# Substitutions in a minibinder against a pyridoxamine 5'-phosphate oxidase N-terminal domain-containing protein

The target was a pyridoxamine 5'-phosphate oxidase N-terminal domain-containing protein from Actinomycetota.

Target sequence: MSETPSTLSPHPFDVDTFLARPLVARVATTNASGAPTVRPVWFLWEEGVLWWITGEYAVMAQHLERDPRTAVVIDTCDLRRQEYLQVIMRGRAEVVPFDPALATRKLRRYLGEDESTWHPDFRHYADDARLVRLVPERTVVKDLSKALP

Starting binder sequence: GGLLAAYALDPYMAVRYAIRQAAEKLKPEADEEEREILREFVAGKNAEKREVLLEAINAVRKERKDDGSSDVLPLEAQMEALRRAVEELKRRGQ

Backbone model:
């Protein structure tokens, strides 16, 4: 395995803080015929790893097992607050066994700290749940806020 | 509104929700044996039943020439997959 250390250039904003927000990731993968597909997902960014939840019946897991190449964009475009921030990632995603603690940390970002208020479906995952693990191999970070008219 | 958007942004939950909705549509015409099988598909705890359902889902997806743009089959297609899986489990003597 080739290990070329990568030092990220200074970013125009704090990526860890940005990715802690309850944003939507748009994840591009390759289907069985080699065509691109894209879908929005909730995610967790933790210790340089991007995570989202999938499952045995979700076709994305099958696509990733065949071709792990993945591209992700996470952004905001809030013209009233003059905020247009982008994080774009590329890498190879891996379908891994489900981790309930990790899933709970992800869901707290979106559903709130008080788990008793969550819809019951989100507090109980069956044995067919899976995680997708993406360690970005390349990251592009852009602050386009000052480019707005 | 907000709950449906939450399911749309969690692929696991989206698929589980679709299975549950299809099962509910099938239950009125199902006998008790078939209803028990449907409940097991929704619960997702029995590995053999999960495998049979997955094979049915994959077959329906292939016949529709589904390109995998969504993890969720349309309701009628999901119902068809459940019907096939129920029939297969009954053939096996479940």
């Amino acid at each position: 395995m080739s290990e070329t250390p990568s030092t990220l250039s200074p970013h125009p904003f704090d990526v860890d803080t940005f990715l802690a927000r309850p944003l939507v990731a748009r994840v591009a993968t390759t289907n069985a015929s080699g065509a691109p597909t894209v879908r929005p997902v909730w995610f967790l960014w933790e210790e340089g790893v991007l995570w989202w939840i999938t499952g045995e019946y979700a076709v994305m897991a099958q696509h990733l097992e065949r071709d792990p190449r993945t591209a992700v964009v996470i952004d905001t475009c809030d013209l009233r607050r003059q905020e247009y921030l982008q994080v774009i990632m590329r890498g190879r995603a891996e379908v891994v066994p489900f981790d309930p603690a990790l899933a709970t940390r992800k869901l707290r970002r979106y559903l709130g700290e008080d788990e008793s208020t969550w819809h019951p479906d989100f507090r109980h995952y069956a044995d067919d749940a899976r995680l997708v693990r993406l360690v970005p191999e390349r990251t592009v970070v852009k602050d386009l806020s000052k480019a707005l008219p | 509104g907000g709950l449906l958007a939450a399911y749309a942004l969690d692929p696991y939950m989206a698929v589980r929700y679709a299975i549950r909705q299809a099962a509910e549509k099938l239950k009125p015409e199902a006998d008790e044996e078939e209803r028990e099988i449907l409940r097991e598909f929704v619960a997702g705890k029995n590995a053999e039943k999960r495998e049979v359902l997955l094979e049915a889902i994959n077959a329906v997806r292939k016949e529709r020439k589904d390109d995998g743009s969504s993890d969720v089959l349309p309701l009628e297609a999901q119902m068809e997959a459940l019907r096939r899986a129920v029939e297969e489990l009954k053939r096996r003597g479940q």

All structures and binding effects described here were computed, and none was measured in an experiment.

## R61V

The R61V substitution in helix 4 of the binder gave weaker predicted binding than the starting design. Binder R61 had rested against target V59, whereas valine made no consistent contact with the target. Elsewhere, binder D10 picked up a contact with target I53.

The long aliphatic stem of arginine can cover a hydrophobic neighbor while its charged tip stays in water. Valine was probably too short to reach the same surface. The starting sequence remained the best design so far.

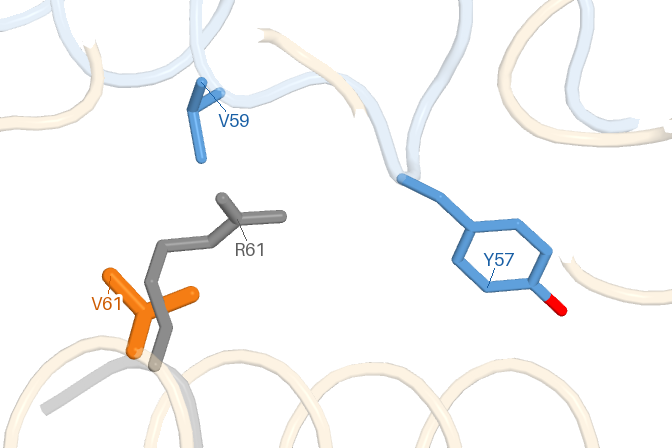
Binder substitution R61V beside target Y57 and V59, with the old side chain in gray, the new one in orange and the target residues in blue. Dashes in these pictures mark polar contacts in a single prediction; the discussion ignores those that don't recur across predictions.

## L9W

With L9W, in binder helix 1, predicted binding was essentially unchanged. Leucine had lain against target V24, P40 and W42, and its backbone had formed a hydrogen bond with the backbone of W42. Tryptophan preserved all of this and also reached target V41.

This hydrophobic patch appeared to have room for a larger side chain, although leucine may already have covered its most useful part. The substitution was not carried forward.

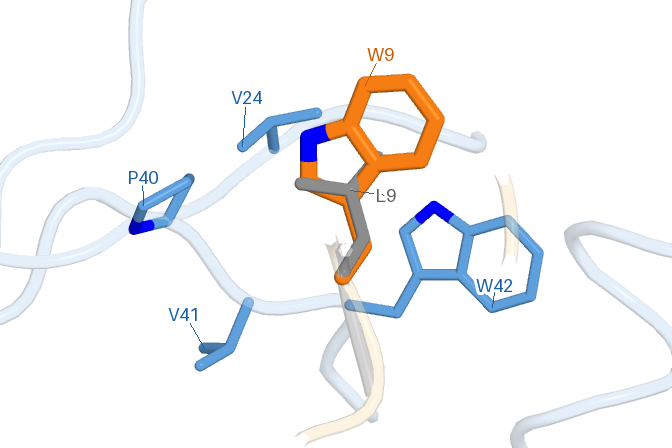
Binder substitution L9W with target V24, P40, V41 and W42.

## Y12F

The Y12F mutant, altered in helix 2, was about as good a predicted binder as the starting design. Binder Y12 had sat among target I53, T54, Y125, D128 and A129, making hydrogen bonds to D128 and the backbone of A126. Phenylalanine, which lacks the hydroxyl, lost those bonds and exchanged the I53 contact for one with target G55, while keeping its other neighbors.

This suggested that the ring mattered more than the hydroxyl. A polar group gives up bonds to water on entering an interface, so its new hydrogen bonds can bring little net gain. Tyrosine was retained.

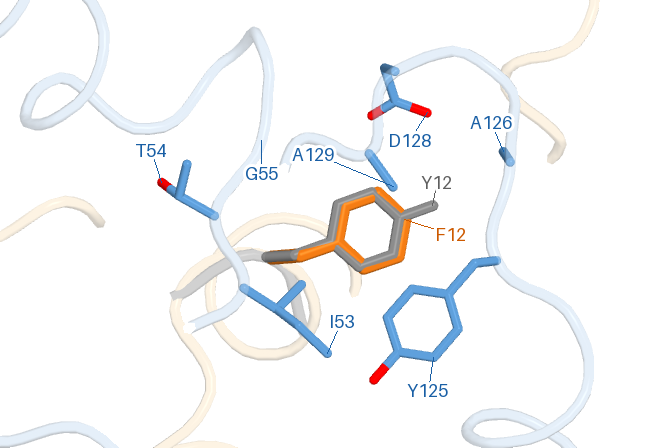
Binder substitution Y12F among target I53, T54, G55, Y125, A126, D128 and A129.

## L53M+D71W

Combining L53M in helix 4 with D71W in a loop produced a poorer predicted binder. At binder position 53, methionine touched target Y57 just as leucine had. Binder D71 had lain against target R39 and A58, formed a salt bridge with R39 and hydrogen-bonded to the backbone of V59 and M60. Tryptophan kept only the packing against R39. The backbone hydrogen bond from binder G68 to target R39 also disappeared, while binder P11 came into contact with that arginine.

Loss of the carboxylate's polar interactions seemed the likelier cause, but the paired substitutions could not be judged separately. Neither was kept.

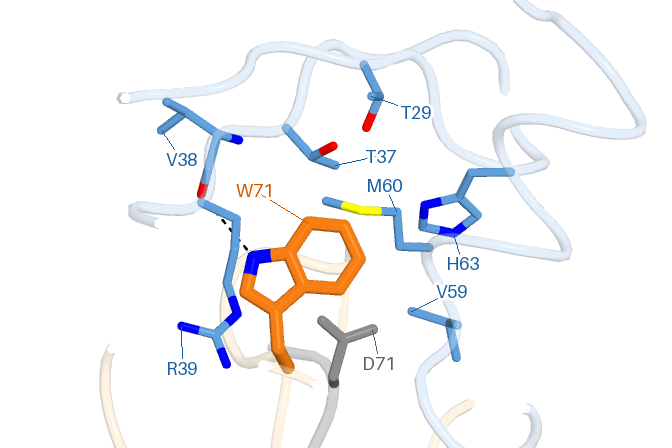
Binder substitution D71W and nearby target residues, including T37, R39, V59, M60 and H63.

## M13P+R16Q

Predicted binding was weaker for M13P+R16Q, both in binder helix 2. Binder M13 had contacted target D121, F122 and Y125, and proline no longer reached D121. The salt bridge between binder R16 and target D128 became a hydrogen bond from neutral glutamine. Elsewhere, binder P11 lost target T54, binder Y12 gained target G55, and binder R50 leaned on target E56 while approaching the like-charged target R130.

Proline offers little reach and can strain a helix, and glutamine cannot balance the charge of an aspartate. Either could have contributed, and the pair was dropped.

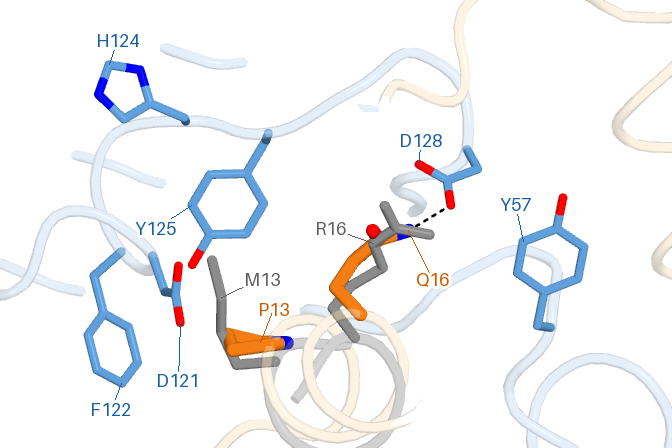
Binder substitutions M13P+R16Q with target residues including D121, F122, Y125 and D128.

## L54M

L54M, in binder helix 4, weakened predicted binding. Leucine had rested on target Y57, and methionine maintained that contact while adding one with target E56.

The contacts alone did not explain the decline. Possibly the branched leucine fitted the ring better, or the more flexible methionine cost more to hold in place. Binder L54 was kept.

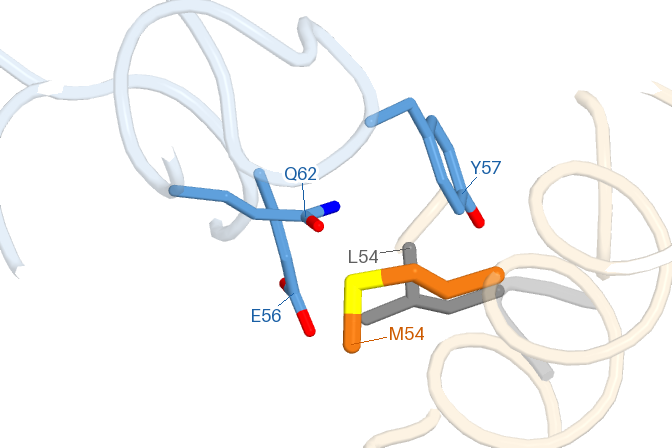
Binder substitution L54M near target E56, Y57 and Q62.

## Y12K+G68K

The Y12K+G68K mutant, changed in helix 2 and a loop, was a far poorer predicted binder. It could not be placed reliably on the target, so no contacts could be assigned to either lysine. In the starting design, binder Y12 had occupied the site lined by target I53, T54, Y125, D128 and A129, and the backbone of binder G68 had hydrogen-bonded to target R39.

Lysine at position 12 removed the ring that phenylalanine had preserved. At position 68, it introduced bulk and positive charge near a target arginine. Both were plausible liabilities, their shares were unknown, and neither substitution was retained.

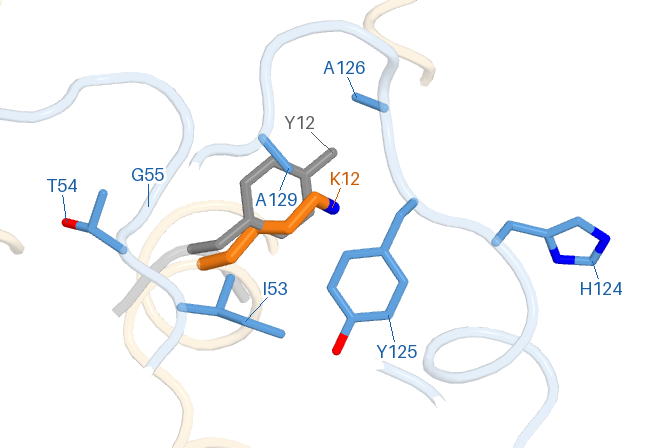
Binder substitution Y12K with target residues including I53, T54, Y125, A126 and A129.

## D71I

Predicted binding became much weaker with D71I, in a binder loop. The modelled complex was too uncertain to show what isoleucine touched. Its hydrocarbon side chain, however, could not reproduce the aspartate's salt bridge to target R39 or its hydrogen bonds to the backbone of target V59 and M60.

Together with the earlier mutant containing D71W, this suggested that the site favored a small, negatively charged hydrogen-bond acceptor. Why the tryptophan-containing mutant suffered less was unclear. The starting sequence was still the best design so far.

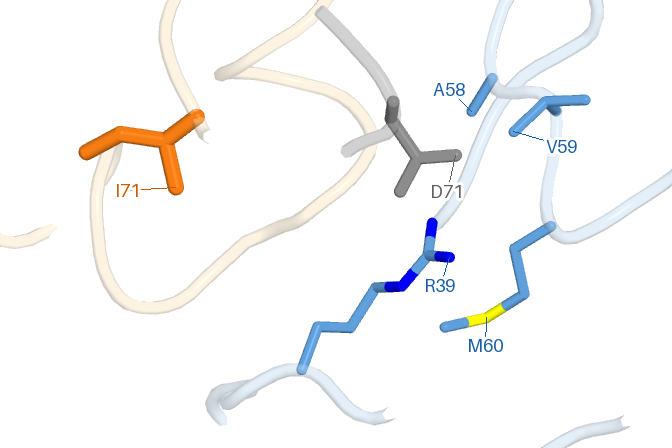
Binder substitution D71I, overlaid on the earlier design's pose, with target R39, A58, V59 and M60.

## G68M

The loop substitution G68M made the design a much poorer predicted binder. The backbone hydrogen bond between binder G68 and target R39 was lost, and methionine lay against target V59 instead.

Glycine fits tight spaces and adopts backbone angles that other residues disfavor. Adding a side chain may have reshaped the loop, which would also be consistent with the mutant containing G68K. Glycine stayed in the design.

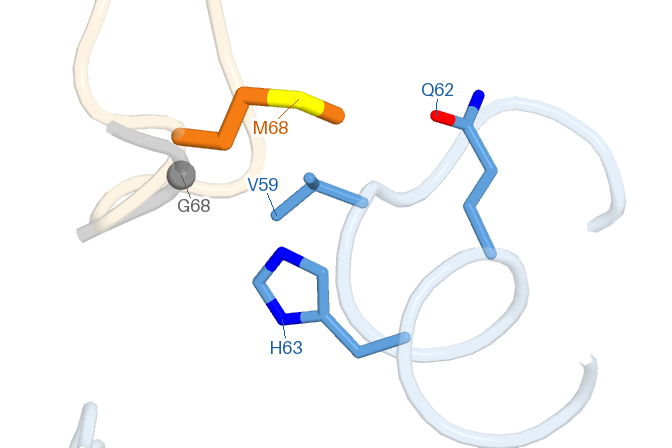
Binder substitution G68M beside target V59, Q62 and H63.

## M13F

M13F, in binder helix 2, strengthened predicted binding. Methionine had touched target D121, F122 and Y125. Phenylalanine kept the aromatic neighbors and traded D121 for target L107. A rigid, nonpolar ring probably suited this cluster of aromatic and aliphatic side chains better than a flexible thioether.

Contacts also shifted farther away. Binder A5 met target W42, the backbone of binder G44 hydrogen-bonded to that of target D127, and binder K45 hydrogen-bonded to the backbone of target Y125. Meanwhile, target D128 lost its hydrogen bond with binder Y12 and its packing with binder R50. Some of the benefit may therefore have come from this wider adjustment. The M13F mutant became the best design so far.

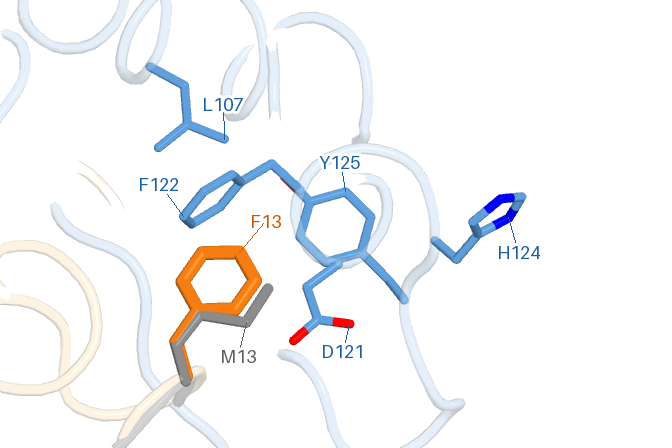
Binder substitution M13F among target L107, D121, F122, H124 and Y125.

## N58D+S69F

Adding N58D in helix 4 and S69F in a loop to the M13F design led to weaker predicted binding. Binder N58 had hydrogen-bonded to target Q62, but aspartate only grazed it. At binder position 69, serine and phenylalanine alike made only marginal contact with target R39.

Aspartate lacks the side-chain hydrogen-bond donor of asparagine, and the new phenyl ring found little target surface to cover. The lost bond was a plausible cause, though this mutant did not isolate it. Both substitutions were discarded.

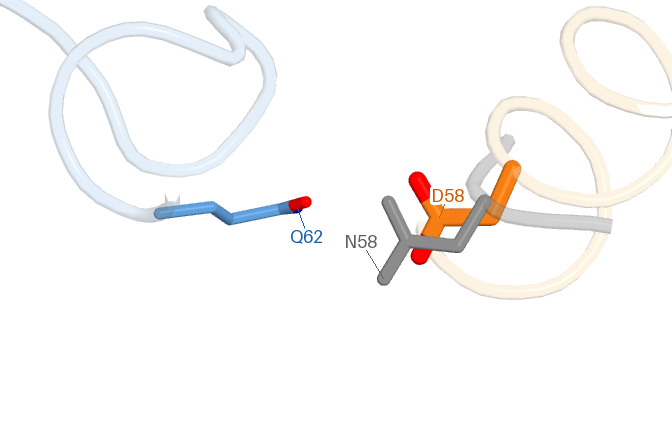
Binder substitution N58D next to target Q62.

## K27M+I57L

K27M in helix 2 together with I57L in helix 4 gave a better predicted binder than M13F alone. Neither lysine nor methionine at binder position 27 made a lasting contact with the target. At binder position 57, leucine rested against target Y57, as isoleucine had.

These contacts offered no clear explanation. Leucine generally favors helices more than β-branched isoleucine and might have fitted the ring better, while methionine might have acted through the binder's own fold. Neither could be credited alone. Both were carried forward, making M13F+K27M+I57L the best design so far.

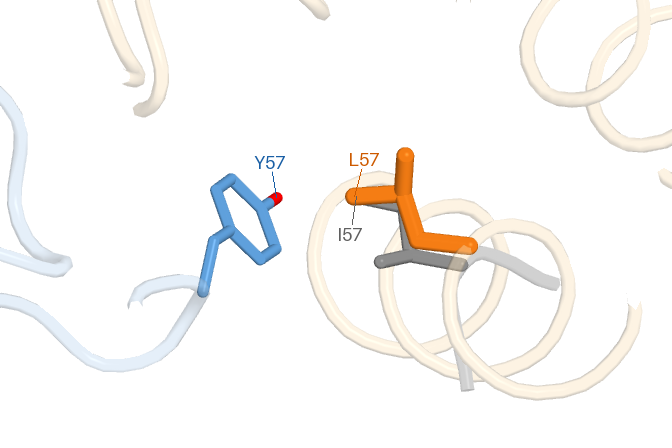
Binder substitution I57L beside target Y57.

## N58R

Against the best design so far, N58R in binder helix 4 showed weaker predicted binding. The hydrogen bond from asparagine to target Q62 gave way to a glancing contact.

Arginine can donate hydrogen bonds, but it was probably too long to present them in the same place. Since acidic and basic replacements had both lost this bond, a short neutral amide appeared to be the better match. Binder N58 was retained.

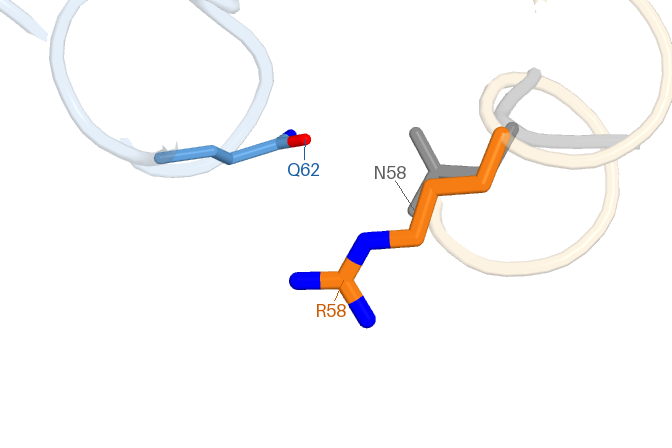
Binder substitution N58R next to target Q62.

## V15M

V15M, in binder helix 2, left predicted binding far weaker. Valine had fitted against target Y57 and A58, whereas methionine touched only Y57. Binder R16 lost its contact with target A126, and binder K45 lost both its hydrogen bond to the backbone of target Y125 and its salt bridge with target D127. Binder R50 gained packing against target Y57.

The spread of these losses suggested that the longer side chain did not fit the space and shifted the binder away from the target loop spanning Y125 to D127. The substitution was not adopted.

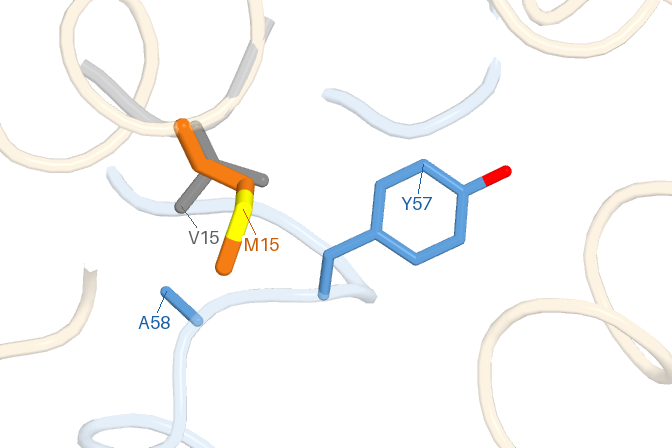
Binder substitution V15M with target Y57 and A58.

## F13Y+L54N

Pairing F13Y in helix 2 with L54N in helix 4 yielded a far poorer predicted binder. Tyrosine preserved the contacts of binder F13 with target L107, F122 and Y125 and added a hydrogen bond to Y125. Binder L54 had by now been touching both target E56 and Y57, and asparagine kept only Y57. Binder R50 lost its salt bridge with target D127 and came to lie against target D128.

Both substitutions put polar groups where nonpolar side chains had packed, and the cost of removing water from them may have outweighed the new bond. Their separate effects were unresolved, and neither was kept.

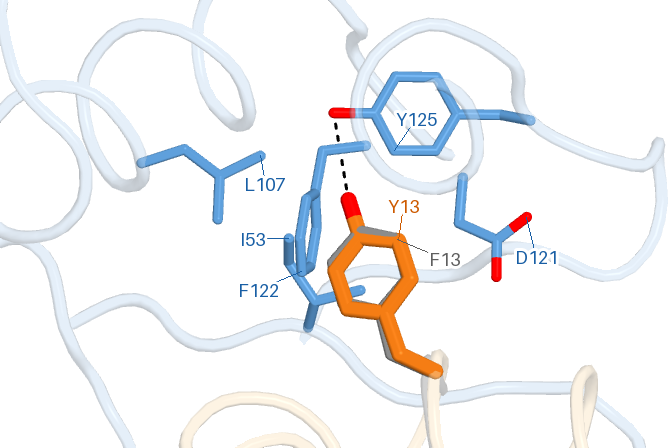
Binder substitution F13Y among target I53, L107, D121, F122 and Y125.

## M13F+K27M+I57L

The best design overall carried M13F+K27M+I57L. Its predicted binding was far stronger than that of the starting design, and its interface was modelled with confidence.

Final binder sequence: GGLLAAYALDPYFAVRYAIRQAAEKLMPEADEEEREILREFVAGKNAEKREVLLEALNAVRKERKDDGSSDVLPLEAQMEALRRAVEELKRRGQ

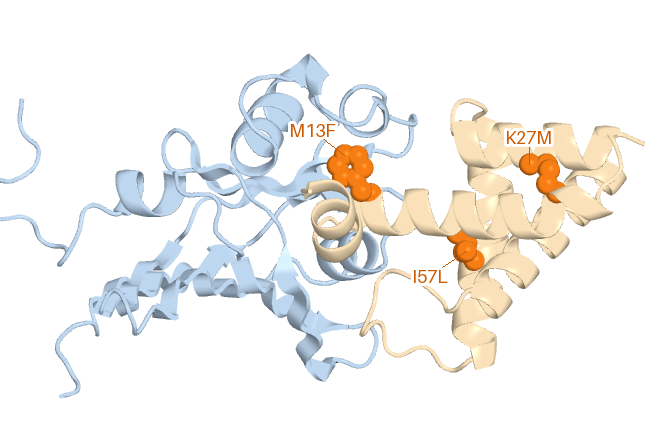
The whole final complex, with the target in pale blue, the binder in pale orange and the side chains changed by M13F+K27M+I57L as orange spheres.

## What the predictions favored for this target

The predictions favored aromatic side chains at binder positions 12 and 13. Tyrosine or phenylalanine served at 12, between target T54 and Y125, and phenylalanine did best at 13, against target L107, F122 and Y125. Binder position 9 accepted either leucine or tryptophan on the patch formed by target V24, P40 and W42. Around target Y57, the favored design used branched aliphatic side chains: a compact valine at binder position 15 and leucines at 53, 54 and 57, the last tested only alongside K27M.

Among the polar and loop contacts, the predictions favored aspartate at binder position 71 for target R39 and the backbone of V59 and M60, with glycine at binder position 68. They also favored binder N58 for target Q62 and the long side chain of binder R61 for target V59.

Changes to avoid, on these predictions, were methionine at binder positions 15, 54 or 68, a hydrophobic replacement for D71, arginine at 58 and valine at 61. Lysine at 12 or 68, proline or tyrosine at 13, glutamine at 16, asparagine at 54 and aspartate at 58 were also suspect, although each appeared only in a paired mutant.